Interviewer: The target is an RloB family protein: MHLNKPYDEIWCVFDRDPATSNKTGHTAQNFNKAIQLAKKEKIEVAYSNQAFEYWLILHFLDHQGGKFPRTEYNTKLNKSLKPFNCKYDGNSSKIVTTELFDVLESKEPKTNKIHRDLAIIRAEKIYNRLDHSNPANEESSTTIFKLVKRLLKDYP

The starting design is a 65-residue minibinder: MPNPPGAFTVRIGKPPGKPYWEVILRFLEDEPSPAAQAFIKYLAHLAKKLRERRKGREFTLKVYR

This is the structural model for those sequences.
Amino acid sequence: MHLNKPYDEIWCVFDRDPATSNKTGHTAQNFNKAIQLAKKEKIEVAYSNQAFEYWLILHFLDHQGGKFPRTEYNTKLNKSLKPFNCKYDGNSSKIVTTELFDVLESKEPKTNKIHRDLAIIRAEKIYNRLDHSNPANEESSTTIFKLVKRLLKDYP
Amino acid sequence: MPNPPGAFTVRIGKPPGKPYWEVILRFLEDEPSPAAQAFIKYLAHLAKKLRERRKGREFTLKVYR
């Protein structure tokens, strides 16, 4: 509990999307450098490799890590959302509607567990299997679960 | 320090002399990417839900461009 802690807990949040980074400043080196610099500066990092949508996918798919074709993300996510009469436009608008958020926070019918809690378990399990020496090469994985867990805790 | 494209920050803390905690979401670019906007929107939804569950509403959410 940090009753005297100053107004200074800072997270940097970003993703790696190879579709936009393959020719410009969005390189594996820049991704890894950003993580290293944040660690040096005592700034927490919530990243997703590849893309924010991997975090969304883990709510519905028990993916075990390793490569997951980026071109399949939007289709796989919307297949999972269809039973909930919900969709996400990952190719254009990328809007997280209240309806989508409610699905992410709803219970999975088969397990009666909250989809978000399953995403945390899946993401953390993948993260713990990796050595973290080269995060850009550790596609697919995400540390967004760390930030989400932080927000779920009672504030001191 | 160069920021990754579409990066944003989340600050969590208790402002001095205030009876509440703040979560501040701030874009690092003037024209944030759709992905960054999606992340911020998701986190804003989550923070709002958590504020509704907390006793005393000790929690303020701010989003900046």
């Amino acid at each position: 509990m940090h009753l005297n802690k100053p107004y200074d807990e800072i997270w940097c949040v970003f993703d790696r999307d190879p579709a936009t980074s393959n020719k410009t400043g969005h390189t594996a080196q820049n991704f890894n450098k950003a993580i290293q610099l944040a660690k040096k500066e005592k700034i927490e990092v919530a990243y997703s490799n590849q893309a924010f949508e991997y975090w969304l996918i883990l709510h519905f798919l028990d993916h075990q890590g390793g490569k997951f074709p980026r071109t399949e993300y939007n289709t796989k996510l919307n297949k999972s959302l269809k039973p909930f009469n919900c969709k996400y436009d990952g190719n254009s608008s990328k809007i997280v509607t209240t309806e989508l958020f409610d699905v992410l926070e709803s219970k999975e019918p088969k397990t009666n567990k909250i989809h978000r809690d399953l995403a945390i378990i899946r993401a953390e399990k993948i993260y713990n299997r990796l050595d973290h020496s080269n995060p850009a090469n550790e596609e697919s994985s995400t540390t967004i679960f760390k930030l989400v867990k932080r927000l779920l805790k009672d504030y001191p | 320090m160069p920021n990754p494209p579409g990066a944003f920050t989340v600050r969590i803390g208790k402002p001095p002399g205030k009876p509440y905690w703040e979560v501040i979401l701030r874009f690092l670019e003037d024209e944030p990417s759709p992905a960054a906007q999606a992340f911020i929107k998701y986190l804003a939804h989550l923070a709002k839900k958590l504020r509704e569950r907390r006793k005393g509403r000790e929690f303020t959410l701010k989003v900046y461009r």

Where do they meet?

Designer: Every binding verdict here comes from assessing a predicted structure, so both are computed, not measured. The binder's first strand pairs with the target's strand at E9, W11 and V13. Its helix covers a hydrophobic surface including target F52, W55, F101 and L151, and its N-terminal loop lies by target F14 and A34. Each mutant is made from the best design so far, the parent.

Interviewer: Take G13R with A35S. Binder G13 only grazes target Y7, and A35 grazes target D15 and K94. Does this pair make a better binder?

Designer: Yes, it is predicted to, and this mutant becomes the parent. R13 rests against target D8, S35 hydrogen-bonds to target K94, and binder R11 gains a salt bridge with D8. Polar side chains probably suit these charged surroundings, though neither mutation is isolated.

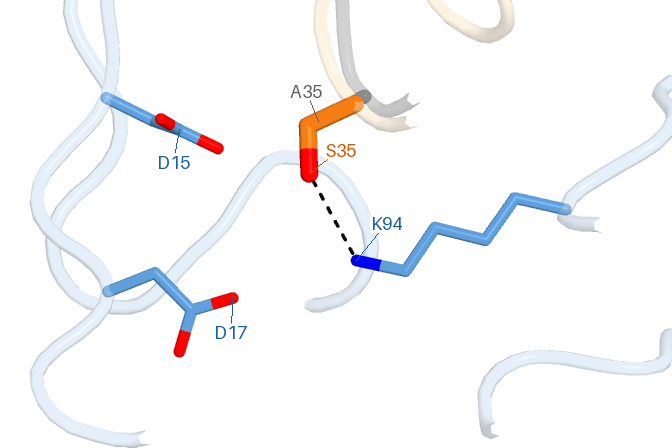
A35S beside target D15, D17 and K94, with the old side chain gray, the new one orange and target residues blue. Here and below, any dashes link polar atoms that lie close in one sampled model; the text follows the consensus of the predictions, so the two can differ.

Interviewer: Binder L46 touches target F101 and L151, and R54 hydrogen-bonds to the backbone of target K153. If L46W and R54H were the only differences, would binding remain the same?

Designer: No, predicted binding would fall sharply. W46 also reaches target E105, R116, V148 and L152, while H54 trades the hydrogen bond for contact with target Y155. Tryptophan may crowd a space that fits leucine.

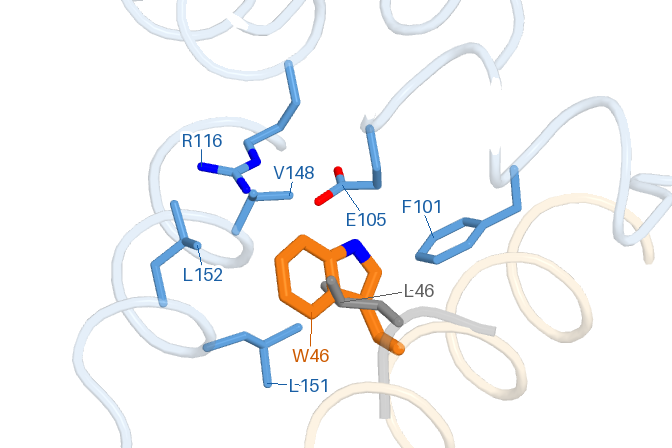
L46W among target F101, E105, R116, V148, L151 and L152.

Interviewer: V23R and L46E replace two binder residues touching target L151. Is this mutant a poorer binder than the parent?

Designer: Yes, far poorer in the prediction, which gives no reliable placement for it. Putting charges against a hydrophobic patch is the likely cost.

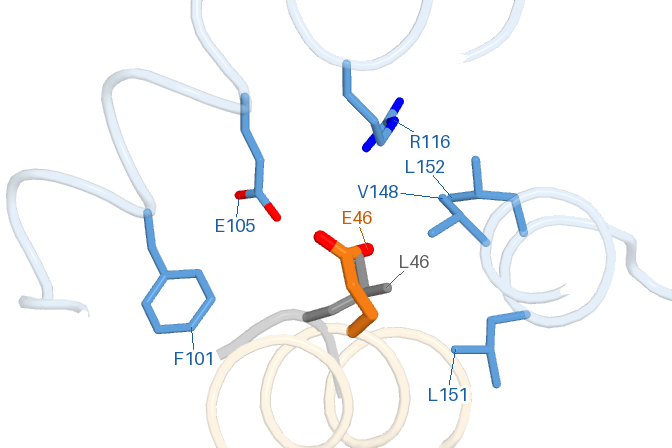
L46E with target F101, V148, L151 and neighbors.

Interviewer: Binder F8 pairs with target V13. I12 pairs with target E9 and leans on E9, R150 and L151. Do F8Y and I12V improve binding?

Designer: No, it is predicted to be far worse. Both backbone pairings survive, and Y8 keeps its contact, but V12 loses the side-chain packing. Valine may be too short, although the tyrosine hydroxyl could also contribute.

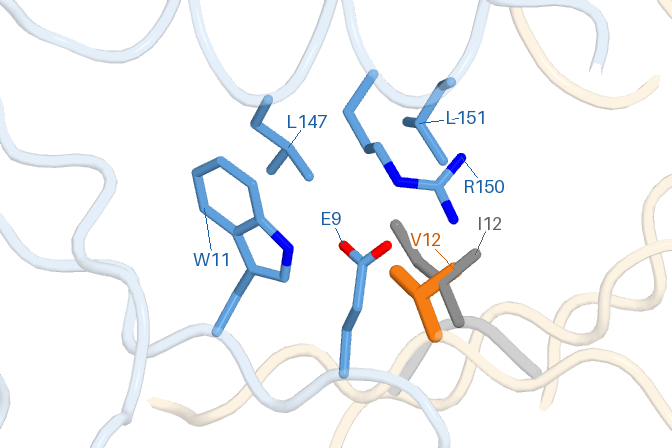
I12V with target E9, W11, L147, R150 and L151.

Interviewer: Consider R11M, V23I, Y42H and R57T. Binder R11 bridges to target D8, V23 touches target L151, and R57 meets target Y155 and P156. Y42 nestles among target F52, W55, F101, L104 and V148, hydrogen-bonding to W55. Would binding stay the same?

Designer: No, it is expected to decrease. H42 keeps only target F101 and L104, M11 cannot form the salt bridge, and T57 loses P156, though I23 adds Y155. An underfilled aromatic pocket is one plausible cause.

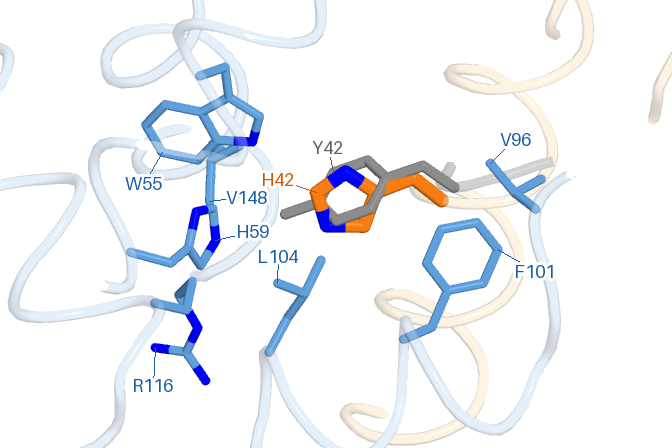
Y42H with target W55, V96, F101, L104 and V148.

Interviewer: R11F and I12G replace the binder's bridge to target D8 and its side chain against target R150 and L151. Is this mutant a poorer binder?

Designer: Yes, much poorer as modelled. Both new residues only brush the target, and the binder shifts. Glycine probably loosens the strand as well as removing its packing, and phenylalanine offers no charge.

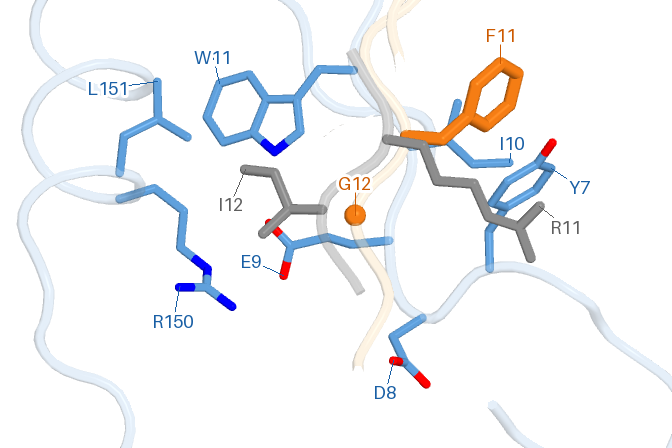
I12G and R11F with target Y7 through W11, R150 and L151.

Interviewer: Now I12V comes with K49Q. Binder I12 has those same contacts, while K49 touches target F101 and forms a salt bridge with E105, near the target's like-charged R116. Is binding improved?

Designer: No, it is computed to be worse. Q49 hydrogen-bonds to target E105 in place of the salt bridge, and V12 again loses its packing. That recurrence suggests isoleucine's extra carbon matters.

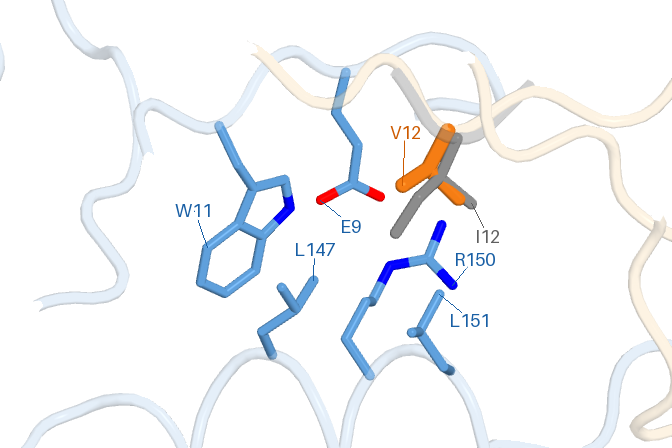
I12V beside target E9, W11, L147, R150 and L151.

Interviewer: Binder P4 sits against target F14 and A34. If P4F were the only difference, would binding remain the same?

Designer: No, predicted binding would increase, and P4F is carried forward. F4 keeps both contacts and adds target H26, N30 and F31. The ring appears to fill a partly aromatic hollow beyond proline's reach.

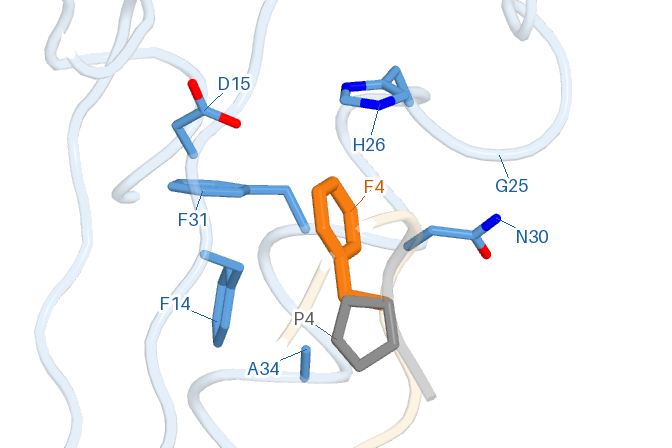
P4F with target F14, H26, N30, F31 and A34.

Interviewer: Binder Y20 has no lasting target contact, and F59 touches target Y155. Is the Y20P, F59I mutant poorer than the parent?

Designer: Yes, it is a poorer binder in the prediction. I59 still touches Y155 and P20 stays clear, so their contacts don't explain it. Proline might strain the binder's loop.

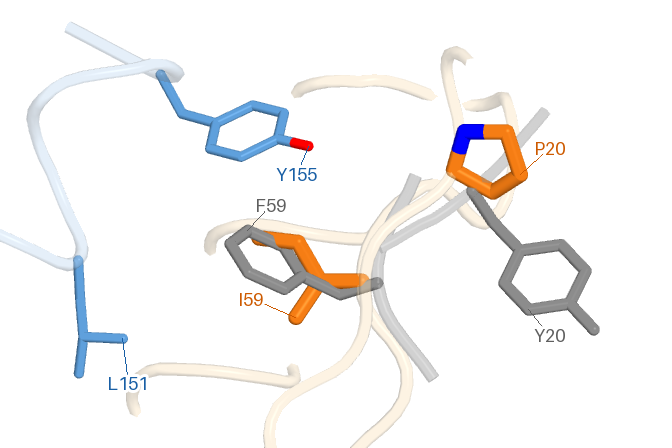
F59I and Y20P with target L151 and Y155.

Interviewer: What about V10N, I12M, R13G and V23D? Binder V10 and I12 pair with the target strand, R13 touches target D8, and V23 touches target L151. Do these make a better binder?

Designer: No, the prediction is far worse. The binder moves, its positions 10, 12 and 13 lose steady contact, and D23 merely skims target L37. Polar replacements for the valines, plus a flexible glycine, probably undo the strand pairing.

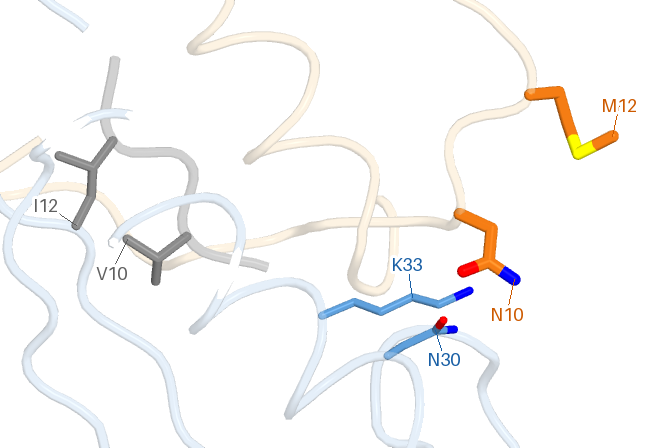
I12M and V10N, with the old binder laid onto the new pose, beside target N30 and K33.

Interviewer: Binder P2 touches target C12, A34 and A38, and S35 hydrogen-bonds to target D15 and K94. R11 and R54 bridge to target D8 and D154 respectively. With P2L, R11F, S35R and R54W, would binding hold steady?

Designer: No, modelled binding would drop steeply. F11 and W54 give up their salt bridges, while L2 still packs. R35 gains bridges to target D15 and D17 but approaches target R70. That repulsion and the lost bridges may outweigh the gains.

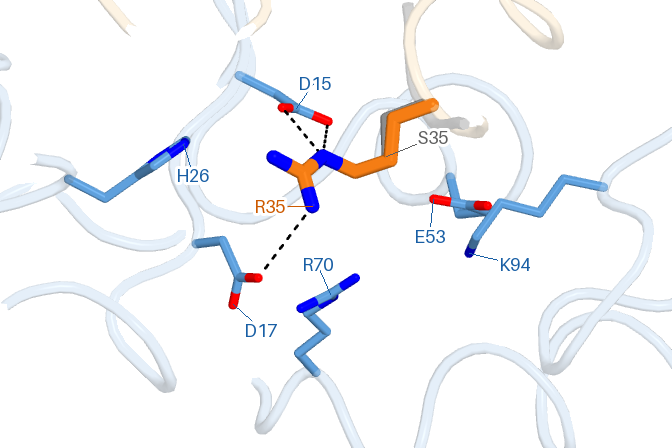
S35R with target D15, D17, E53, R70 and K94.

Interviewer: Take A36Q, K55P, F59I and T60I. Of these binder residues, only F59 steadily touches the target, at Y155. Is this mutant a poorer binder?

Designer: No, it is predicted to be better, and all four mutations enter the parent. Q36 hydrogen-bonds to the backbone of target V13 and lies against target F14 and D15. I59 keeps Y155, while P55 and I60 make no steady contact. Glutamine's reach is the likeliest explanation, but no mutant isolates it.

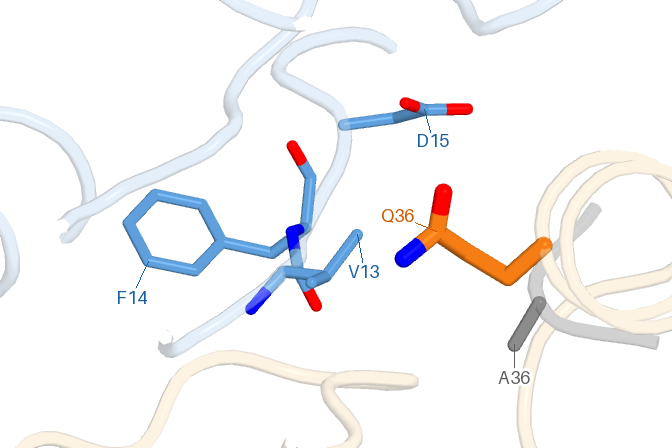
A36Q with target V13, F14 and D15.

Interviewer: Binder T9 rests on target I10. Does T9V make a better binder?

Designer: No, a worse one as computed. V9 only grazes target I10 and W11, and binder S35 and Q36 lose hydrogen bonds. Valine is about threonine's size, so the hydroxyl may matter, though the contacts don't show how.

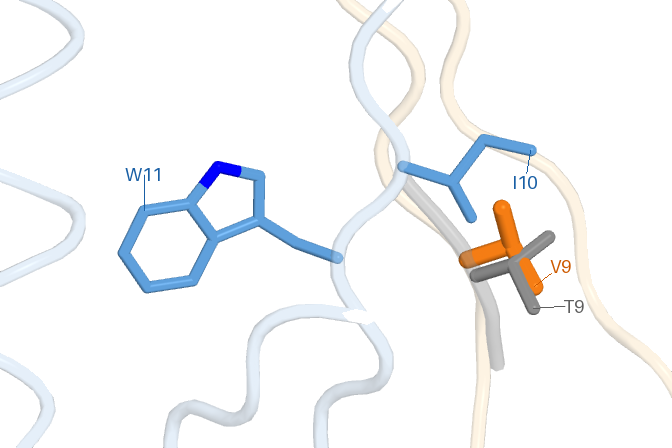
T9V with target I10 and W11.

Interviewer: Neither binder I40 nor A47 has a steady target partner. With I40E and A47V, would binding remain the same?

Designer: Yes, it is expected to stay about the same, so the parent is kept. V47 reaches target L151 without evident benefit, and E40 stays off the interface, which may be why its charge is tolerated.

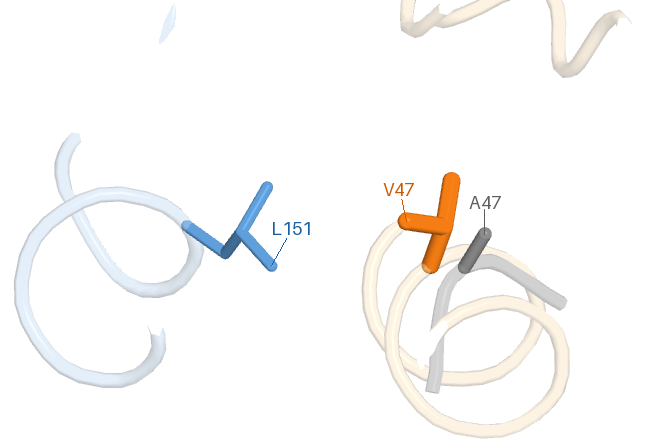
A47V with target L151.

Interviewer: Consider P2D, K14L, F39Y and R57D. Binder P2 touches target A34, L37, A38 and I43, and K14 pairs with target Y7. F39 sits against target V13, F52 and I144, and R57 bridges to target D154. Is this a poorer binder?

Designer: Yes, far poorer by prediction. D2 leaves its hydrophobic patch, D57 loses the bridge, and the L14 backbone bonds to target D8 instead. Y39 keeps its neighbors but brings a hydroxyl among them. Either acid, or that hydroxyl, could be costly.

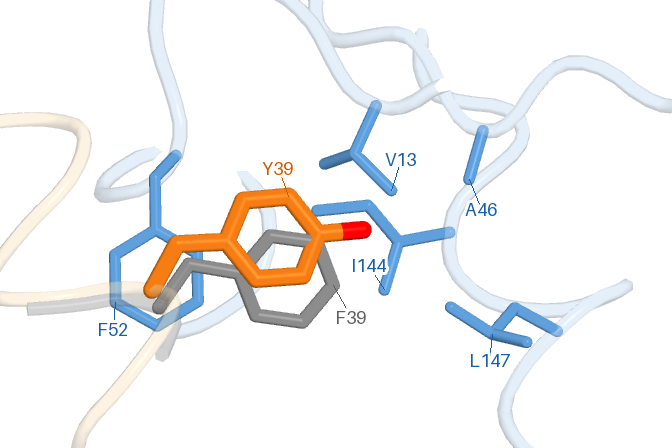
F39Y with target V13, A46, F52, I144 and L147.

Interviewer: Binder P5 touches target G25 and H26, R13 touches target D8, W21 touches target Y7 and Y155, and F39 occupies the pocket just described. Do P5L, R13S, W21I and F39L improve binding?

Designer: No, modelled binding is much worse. L5 and S13 make only glancing contact, I21 loses Y7, and L39 meets the same partners with a smaller side chain. Packing probably thins in several places at once.

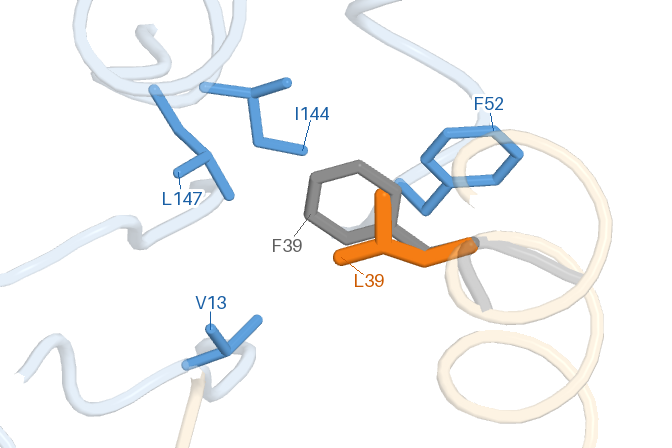
F39L with target V13, F52, I144 and L147.

Interviewer: Binder L25 makes no steady target contact. If L25I were the only difference, would binding be unchanged?

Designer: Yes, predicted binding is about the same, and the parent stays. I25 also lies away from the target, where such a conservative swap presumably matters little.

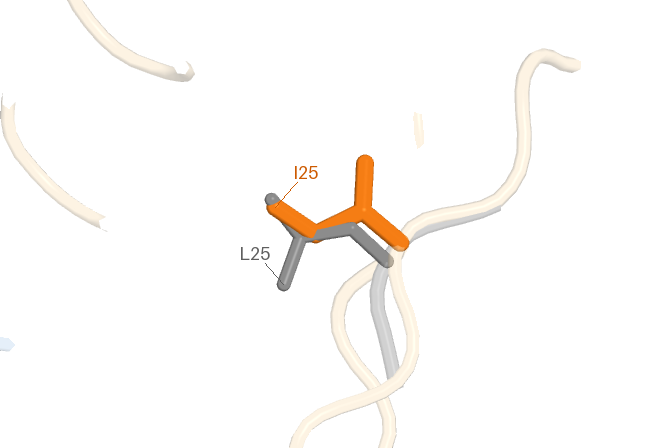
L25I, with no target residue close enough to be drawn.

Interviewer: Now I12V, L43D, K49R and L50T. Binder I12 and L50 both touch target L151, L43 touches target L147, and K49 bridges to target E105. Is this mutant poorer than the parent?

Designer: Yes, it is computed to bind far more weakly. V12 exchanges its packing partners for target Y155, D43 scarcely reaches the target, and R49 and T50 lose steady contact. Polar residues on the helix's hydrophobic face probably loosen it.

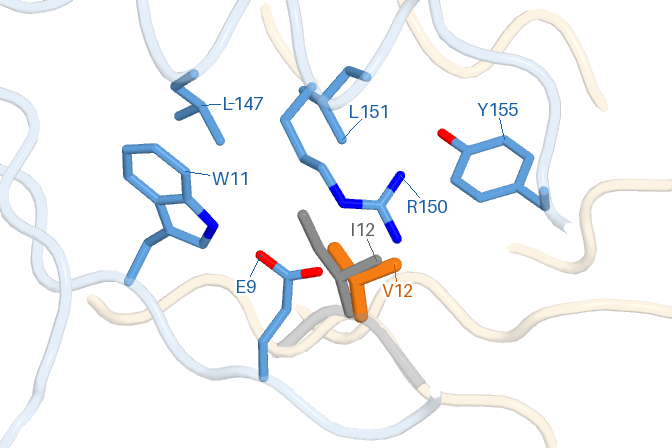
I12V with target E9, W11, L147, R150, L151 and Y155.

Interviewer: Which design comes out best overall?

Designer: The one carrying P4F, G13R, A35S, A36Q, K55P, F59I and T60I. It is predicted to bind far better than the start, with a confidently modelled interface.

Its sequence is: MPNFPGAFTVRIRKPPGKPYWEVILRFLEDEPSPSQQAFIKYLAHLAKKLRERRPGREIILKVYR

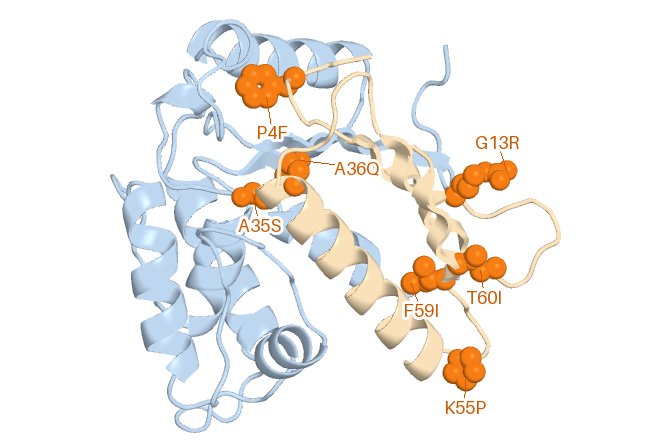
The whole final complex, with the target pale blue, the binder pale orange and side chains that differ from the start as orange spheres.

Interviewer: What does this target want from a binder?

Designer: The predictions favor a strand paired with the target's through binder F8, V10 and I12, with threonine at 9, isoleucine's full length at 12, and R11 facing target D8. They favor a hydrophobic helix face, with binder F39, L43, L46 and L50 packed down and Y42 hydrogen-bonded to target W55.

Around that core, they favor an aromatic ring at binder position 4 beside target F14 and F31, neutral hydrogen-bonding side chains at binder 35 and 36, and positive charges near target E105 and D154.

They disfavor charges against the hydrophobic patches, shorter side chains at binder 12 or 42, extra bulk at 46, and lost salt bridges. Those warnings are inferred from combined mutations; the preferences for F4 over proline and T9 over valine each rest on a single change.